User: What is the target, and where does the binder sit?

Advisor: It is a glutaredoxin domain-containing protein from Paenibacillus, possibly just one domain of it. The binder, a nanobody, covers a site made of several loops and the neighbouring helices. All structures and binding outcomes here are predictions from modelled complexes, not measurements.

User: Here are the sequences, numbered sequentially rather than by an antibody scheme.

Target: MKIITVYTMPNCVYCTRIKEWLMENQIKYKEVGSNEIVDTDLIDTIQGFPFTIVKEENGDEHTVLGFNIDMLQKLI

Starting nanobody: QVQLQESGGGLVQAGGSLRLSCVASGRTISDDFMVWFRQAPGKERKFVAAIFSSSTLYAESVKGRFTISRDNAKNTVHLQMNSLKPEDTAVYYCHSLDGSGQNAYWGKGTQVTVSS

A model of the two together, with the target as the first chain:
């Protein structure tokens, strides 16, 4: 089972839109707020919000920046 | 053509202050995620601060000392750096990501050197 984590920040329109898209398509996901991020390597590379990490069962991870539905659909 | 131009860097004594500016041309950045990164010699580029709308985020090492702000009338983002430390020495880069996450832009960087 793929693990989908959406990283968000407050007052972020595209964060709301990506969560709405995921819910409309019945895709389970975890949400992590910007103030809840503890991974220092991840923090050092943040380019913007939202971003989504799709973790495959084999351990492979893919990062999708922003509201990029075309990329998400290919990964989910 | 989209361009980001940083300015305001320089040499400053520890405890001092600098104000960086990043002026954008070729697109309006009021709806972009604007980020300052920095790169110390021999190190990887690291996040410093970000602004989107009225929301801000800071690296723990700069909280309380640095303030990111945006002047939409001038299409400009600022980084006010107070209580500077030698550890803050780096090239500072301005970064813009549009809301879709599909287009990213980088400035050329401005050098900040903090002497003890």
């Amino acid at each position: 089972m793929k693990i989908i984590t959406v990283y968000t920040m407050p007052n972020c329109v595209y964060c709301t839109r990506i969560k709405e898209w995921l819910m409309e398509n019945q895709i389970k996901y975890k949400e992590v707020g910007s103030n809840e991020i503890v991974d220092t390597d991840l923090i050092d590379t943040i380019q913007g919000f939202p971003f989504t990490i799709v973790k495959e069962e084999n351990g492979d991870e893919h990062t999708v920046l922003g509201f990029n539905i075309d990329m998400l659909q290919k990964l989910i | 053509q989209v361009q980001l131009q940083e300015s305001g860097g320089g040499l400053v004594q520890a405890g001092g202050s600098l104000r960086l500016s990043c002026v954008a041309s070729g697109r309006t950045i009021s709806d972009d995620f604007m980020v300052w990164f920095r790169q110390a010699p021999g190190k990887e580029r690291k996040f410093v601060a970000a602004i989107f709308s009225s929301s801000t985020l800071y690296a723990e090492s700069v909280k309380g000392r640095f303030t990111i702000s945006r002047d939409n009338a001038k299409n400009t983002v600022h980084l006010q750096m107070n209580s500077l430390k030698p550890e803050d020495t780096a090239v500072y880069y301005c970064h813009s990501l549009d809301g879709s996450g599909q287009n990213a832009y980088w400035g050329k960087g401005t050098q900040v050197t903090v002497s003890s």

Categorise the nanobody substitution p.Gly101Thr: is it predicted to enhance affinity, reduce it or be neutral?

Advisor: Affinity-reducing, as predicted against the starting design, which remains the running best. Gly101 in CDR3 skims target Leu65, Gly66 and Phe67. The variant cannot be placed reliably, perhaps because there is little room for a side chain.

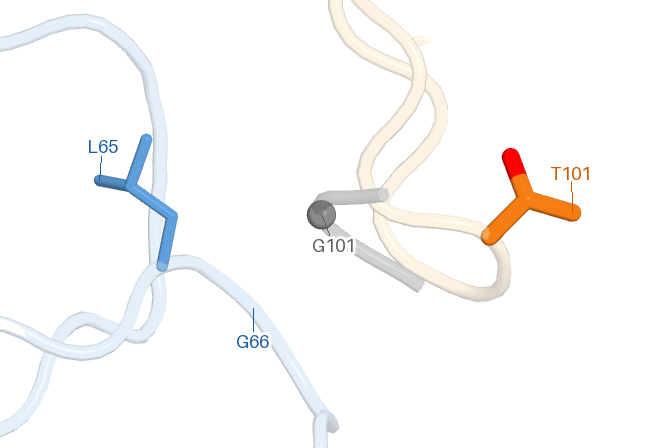
Close-up of p.Gly101Thr overlaid on the earlier pose near Leu65 and Gly66, with the old side chain gray, the new one orange and target residues blue. Throughout, dashed lines are the polar contacts of just the one model drawn; a bond that most other predictions lack is treated as absent in the text.

User: Does p.Ser100Asp improve recognition of the target?

Advisor: No, predicted recognition worsens. Ser100 in CDR3 makes a backbone-to-backbone hydrogen bond with target Phe67. Aspartate leaves the pose uncertain; a negative charge may suit this aromatic neighbourhood poorly.

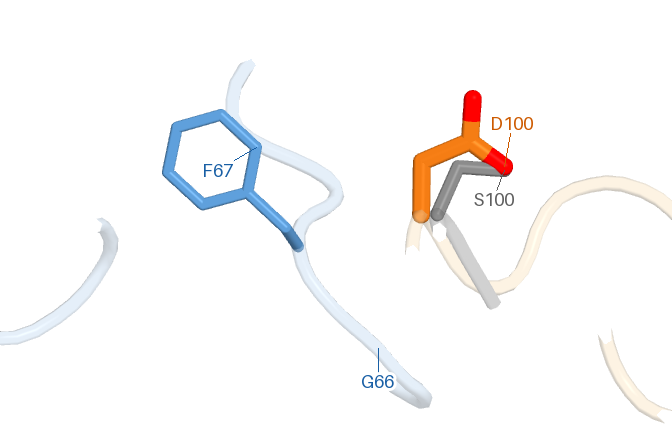
Close-up of p.Ser100Asp with target Gly66 and Phe67.

User: How should p.His95Ser rank against the running best?

Advisor: Below it in predicted binding. His95 in CDR3 rests against target Gln47 and hydrogen-bonds to it. Serine is probably too short to do both, and no dependable pose emerges.

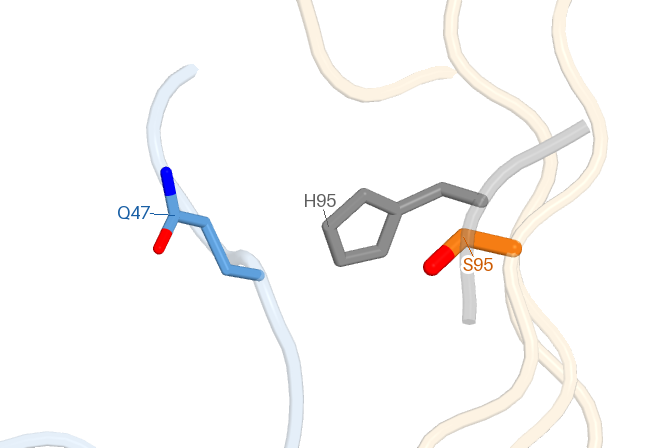
Close-up of p.His95Ser with target Gln47.

User: Is binding diminished in the p.Gln102Thr variant?

Advisor: No, predicted binding is about the same, and the running best stands. Gln102 in CDR3 only grazes target Asn68, and threonine makes no lasting contact, so there is apparently little to lose.

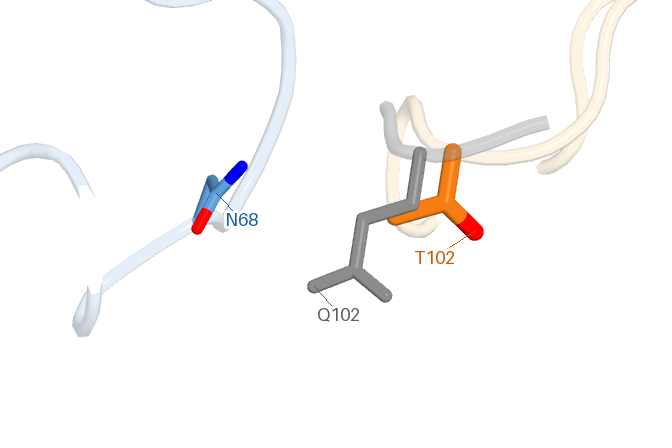
Close-up of p.Gln102Thr with target Asn68.

User: How would you categorise p.Gln102Arg?

Advisor: Strongly affinity-enhancing in the prediction, and it becomes the running best. Where glutamine brushed target Asn68, arginine lies against it, hydrogen-bonds to it and forms a salt bridge with Asp70. Binder Leu97 also gains contact with target Gln47. Length and positive charge likely supply what glutamine and threonine lack.

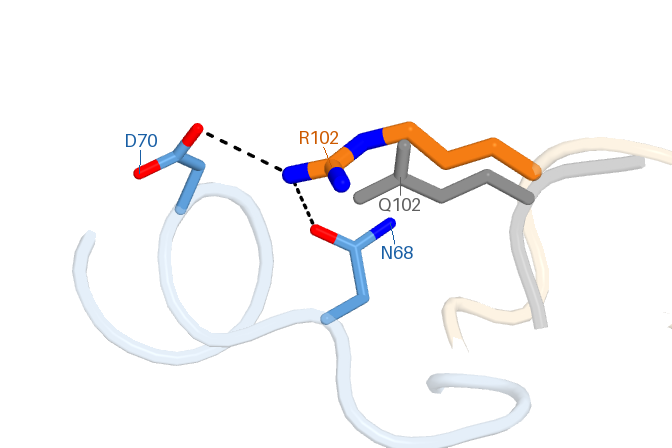
Close-up of p.Gln102Arg with target Asn68 and Asp70.

User: Does p.Phe52Trp give better recognition?

Advisor: No, predicted recognition is far worse. Phe52 in CDR2 nestles against target Cys12 and Tyr14. Tryptophan yields no trustworthy pose, suggesting that its double ring is too large here.

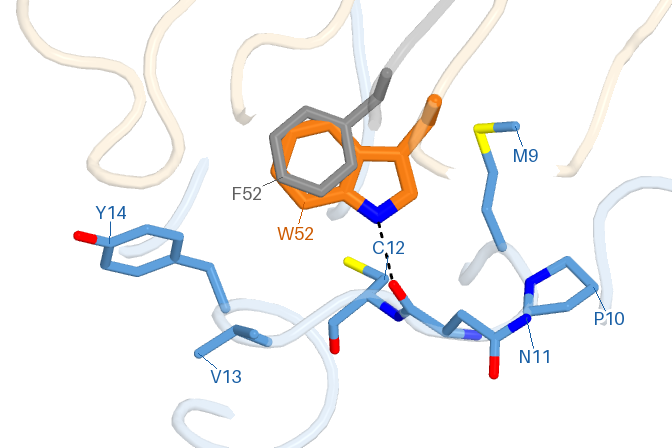
Close-up of p.Phe52Trp with the target stretch from Met9 to Tyr14.

User: Where does p.Leu57Met rank?

Advisor: Above the running best in predicted binding, so it is carried forward with Arg102. Leu57 in CDR2 touches target Ser34 and Phe49. Methionine keeps Phe49 and trades Ser34 for Ile43 and Ile46. Its flexible, unbranched chain seems to reach this hydrophobic patch better.

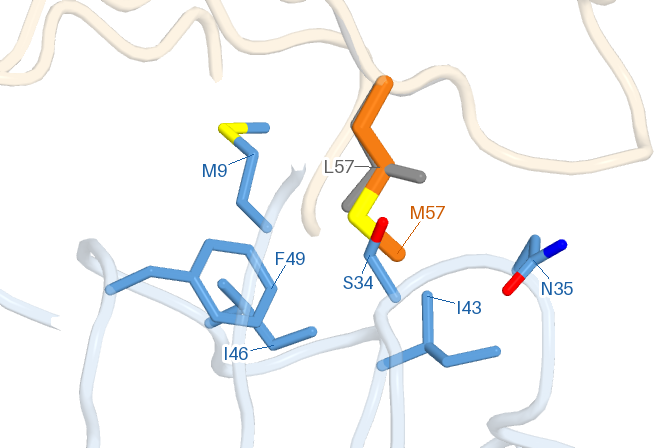
Close-up of p.Leu57Met with target Ser34, Ile43, Ile46 and Phe49.

User: Does p.Val35Trp diminish binding?

Advisor: Yes, predicted binding falls sharply. Val35 in CDR1 sits against target Gln47. With tryptophan the docking becomes uncertain, plausibly because a bulky ring crowds the loop carrying Gln47.

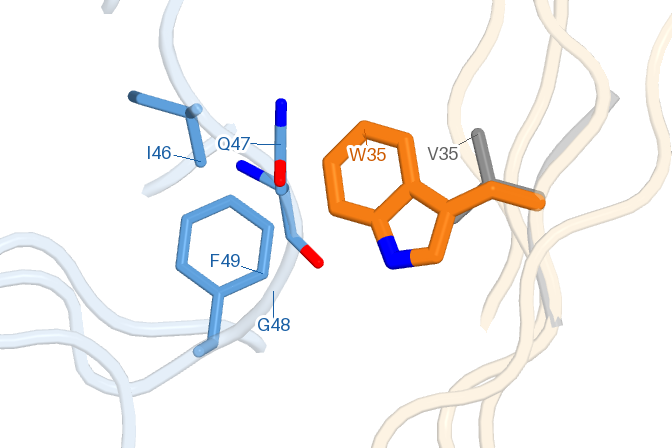
Close-up of p.Val35Trp with target Ile46, Gln47, Gly48 and Phe49.

User: Which category fits p.Ser55Arg?

Advisor: Strongly affinity-reducing, by prediction. Ser55 in CDR2 touches target Met9 and hydrogen-bonds to the backbone of Pro10. Arginine gives no settled pose and is probably too long for such a close approach.

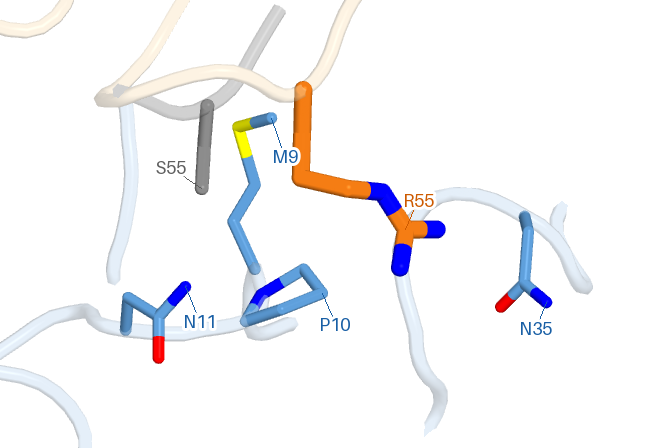
Close-up of p.Ser55Arg with target Met9, Pro10 and Asn11.

User: Is recognition improved by p.Val35Gln?

Advisor: No, it is predicted to worsen greatly. Glutamine keeps valine's contact with target Gln47 and adds a hydrogen bond to the Ile46 backbone. Binder Lys46 gains a salt bridge with target Asp44, and binder Ser55 a hydrogen bond to Asn11. However, framework Phe37 loses target Thr45 and Gln47, and framework Phe47 exchanges its backbone-to-backbone bond with Asp44 for a different hydrogen bond. The new polar contacts apparently cannot repay the disturbed packing.

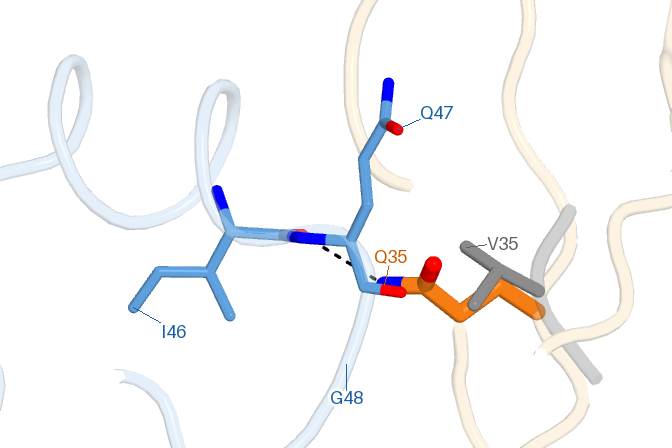
Close-up of p.Val35Gln with target Ile46, Gln47 and Gly48.

User: How does p.Gly101Leu compare with the running best?

Advisor: Far below it in predicted binding. Gly101 lightly touches target Leu65 and Gly66, and leucine, like threonine, leaves the pose unresolved. The position may need glycine's small size or backbone freedom.

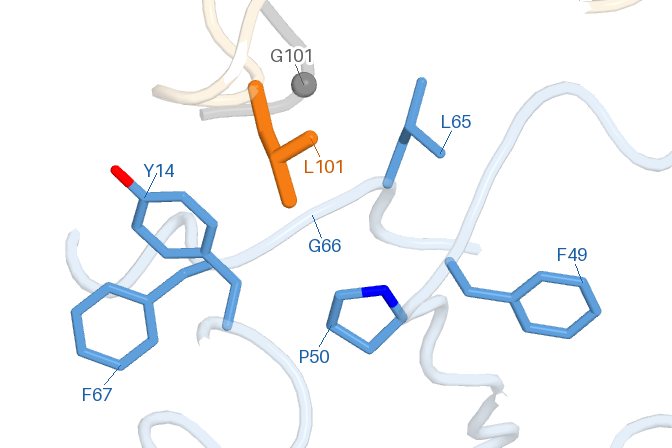
Close-up of p.Gly101Leu with target Leu65, Gly66 and Phe67.

User: Is binding weakened by p.Gly99Ser?

Advisor: Yes, greatly, in the prediction. In the running best, Gly99 of CDR3 makes the backbone hydrogen bond with target Phe67. Serine touches Tyr14 instead, and binder Ser55 loses target Met9. Even a small side chain may unsettle the loop.

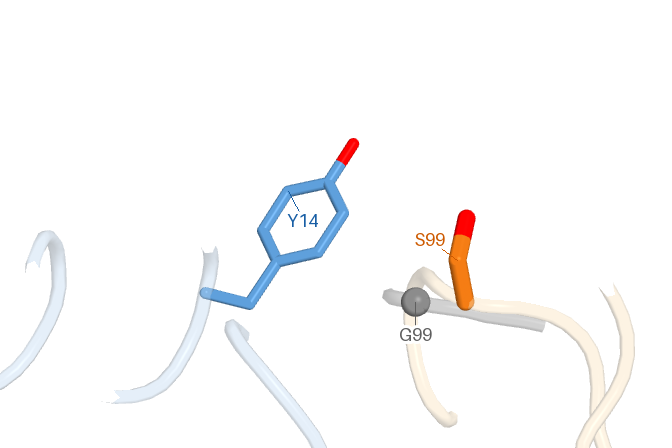
Close-up of p.Gly99Ser with target Tyr14.

User: How is p.Asp31Asn categorised?

Advisor: Affinity-neutral, as predicted, so Asp31 stays. Either residue at this CDR1 position makes only glancing contact with target Tyr14, and the charge seems to matter little.

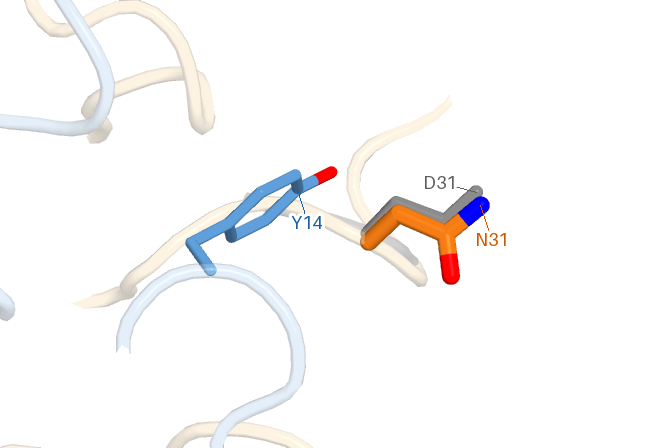
Close-up of p.Asp31Asn with target Tyr14.

User: Does p.Ser100Tyr confer improved recognition?

Advisor: Yes, predicted recognition improves, and it joins Met57 and Arg102 in the running best. Ser100 by now only skirts the target from Leu65 to Asn68. Tyrosine presses against Tyr14 and Phe67 and hydrogen-bonds to Arg17. Binder Leu97 gains target Leu65, although Arg102 loses its hydrogen bond to Asn68. A ring with a polar tip appears to suit aromatic neighbours beside an arginine.

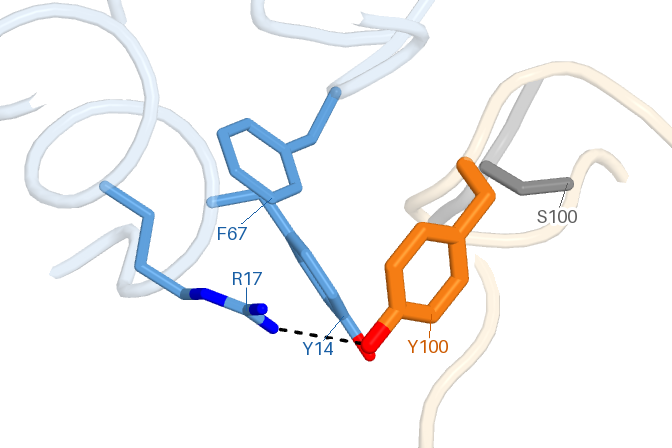
Close-up of p.Ser100Tyr with target Tyr14, Arg17 and Phe67.

User: How should p.Phe33Leu be ranked?

Advisor: Far below the running best in predicted binding. Phe33 in CDR1 lies on target Gly48 and Phe49. Leucine gives no reliable placement, perhaps because it lacks a flat ring to cover that surface.

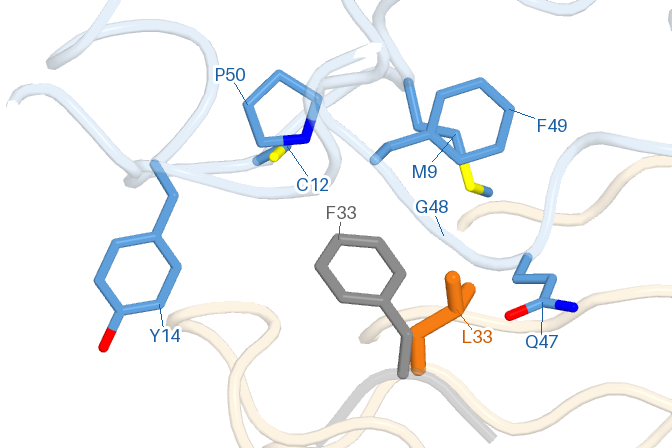
Close-up of p.Phe33Leu with target Gly48 and Phe49.

User: Is binding diminished with p.Phe52Leu?

Advisor: Yes, predicted binding is diminished. Leucine keeps target Cys12 but swaps Tyr14 for Met9. Binder Phe33 gains target Ile46 and Gln47, and Ser55 bonds to Asn11, but His95 loses its hydrogen bond to Gln47 and Leu97 its contact there. Together with the tryptophan result, this suggests phenylalanine has the size and shape that fit.

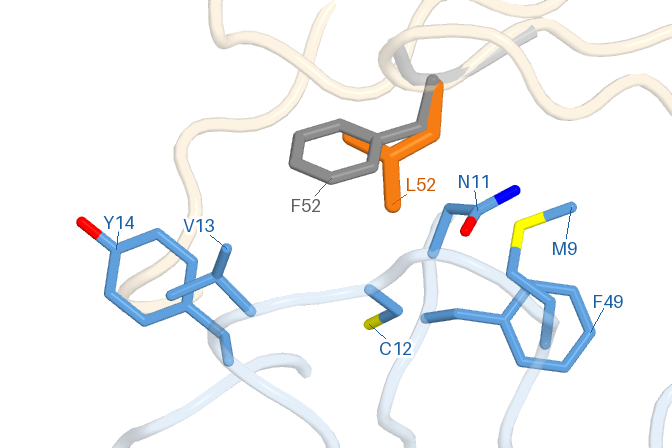
Close-up of p.Phe52Leu with target Met9, Cys12 and Tyr14.

User: With Tyr100 in place, how would you categorise p.Gly99Ser?

Advisor: Strongly affinity-reducing in this prediction too. Serine touches target Tyr14 and this time retains glycine's backbone bond to Phe67, while binder Tyr100 loses its hydrogen bond to Arg17. Losing the backbone bond therefore cannot explain both results; a side chain pushing against Tyr14 might.

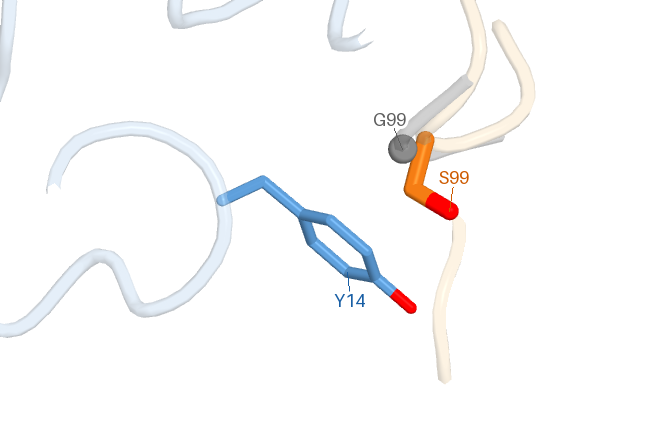
Close-up of p.Gly99Ser in the Tyr100 design, with target Tyr14.

User: Does p.Phe33Tyr improve recognition?

Advisor: No, predicted recognition worsens greatly. Tyrosine keeps target Gly48 and Phe49 and adds Met9 and Gln47, while binder Lys46 gains a salt bridge with Asp44. But binder Val35 loses target Gln47, Phe37 loses Thr45, and Phe47's backbone-to-backbone bond with Asp44 gives way to another hydrogen bond. Accommodating the hydroxyl may displace the framework, much as glutamine at position 35 seems to.

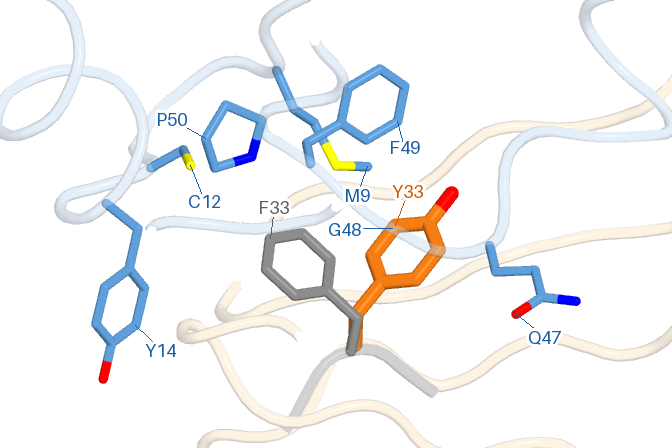
Close-up of p.Phe33Tyr with target Met9, Gln47, Gly48 and Phe49.

User: Where does p.Tyr100Trp stand against the running best?

Advisor: Below it in predicted binding. Tryptophan still contacts target Tyr14 and Phe67 but lacks the hydrogen bond to Arg17, which suggests that tyrosine's hydroxyl contributes alongside its ring.

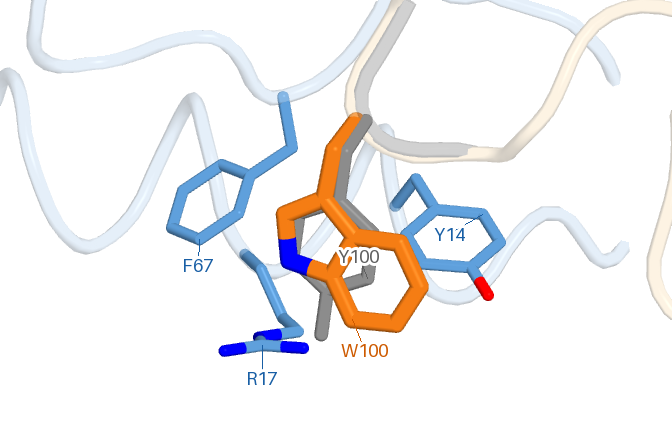
Close-up of p.Tyr100Trp with target Tyr14, Arg17 and Phe67.

User: Which design is best overall?

Advisor: The one carrying p.Leu57Met+p.Ser100Tyr+p.Gln102Arg. It is predicted to bind far better than the start, and its interface is modelled with confidence.

Final nanobody: QVQLQESGGGLVQAGGSLRLSCVASGRTISDDFMVWFRQAPGKERKFVAAIFSSSTMYAESVKGRFTISRDNAKNTVHLQMNSLKPEDTAVYYCHSLDGYGRNAYWGKGTQVTVSS

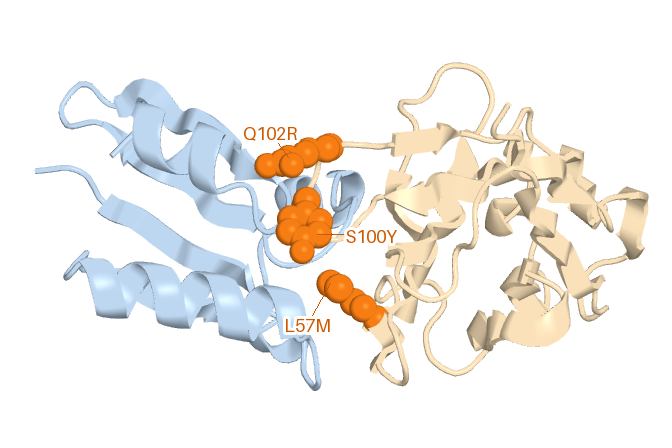
The whole final complex, with the target pale blue, the binder pale orange and the side chains that differ from the start as orange spheres.

User: What does this target want from a binder?

Advisor: The predictions favor a closely fitted core around the target loop from Ile46 to Phe49. That means a plain aromatic ring at binder position 33, compact valine at 35, hydrogen-bonding histidine at 95 and a flexible hydrophobic methionine at 57. Framework Phe37 and Phe47, untested by substitution, hold the adjoining stretch around target Asp44 and Thr45. Near target Met9 to Tyr14, phenylalanine is favored at binder position 52 and small, polar serine at 55.

In CDR3, the predictions favor tyrosine at 100 to meet target Tyr14, Phe67 and Arg17, and a long, positive side chain at 102 to reach Asp70. All three improvements come where the original residue makes light contact or has unused hydrophobic surface nearby.

They disfavor side chains at Gly99 and Gly101, extra bulk at 35, 52 and 55, leucine at 33 or 52, serine at 95, and aspartate or tryptophan at 100. Polar additions at 33 and 35 are also disfavored, since their new contacts come with disruption of the surrounding fit.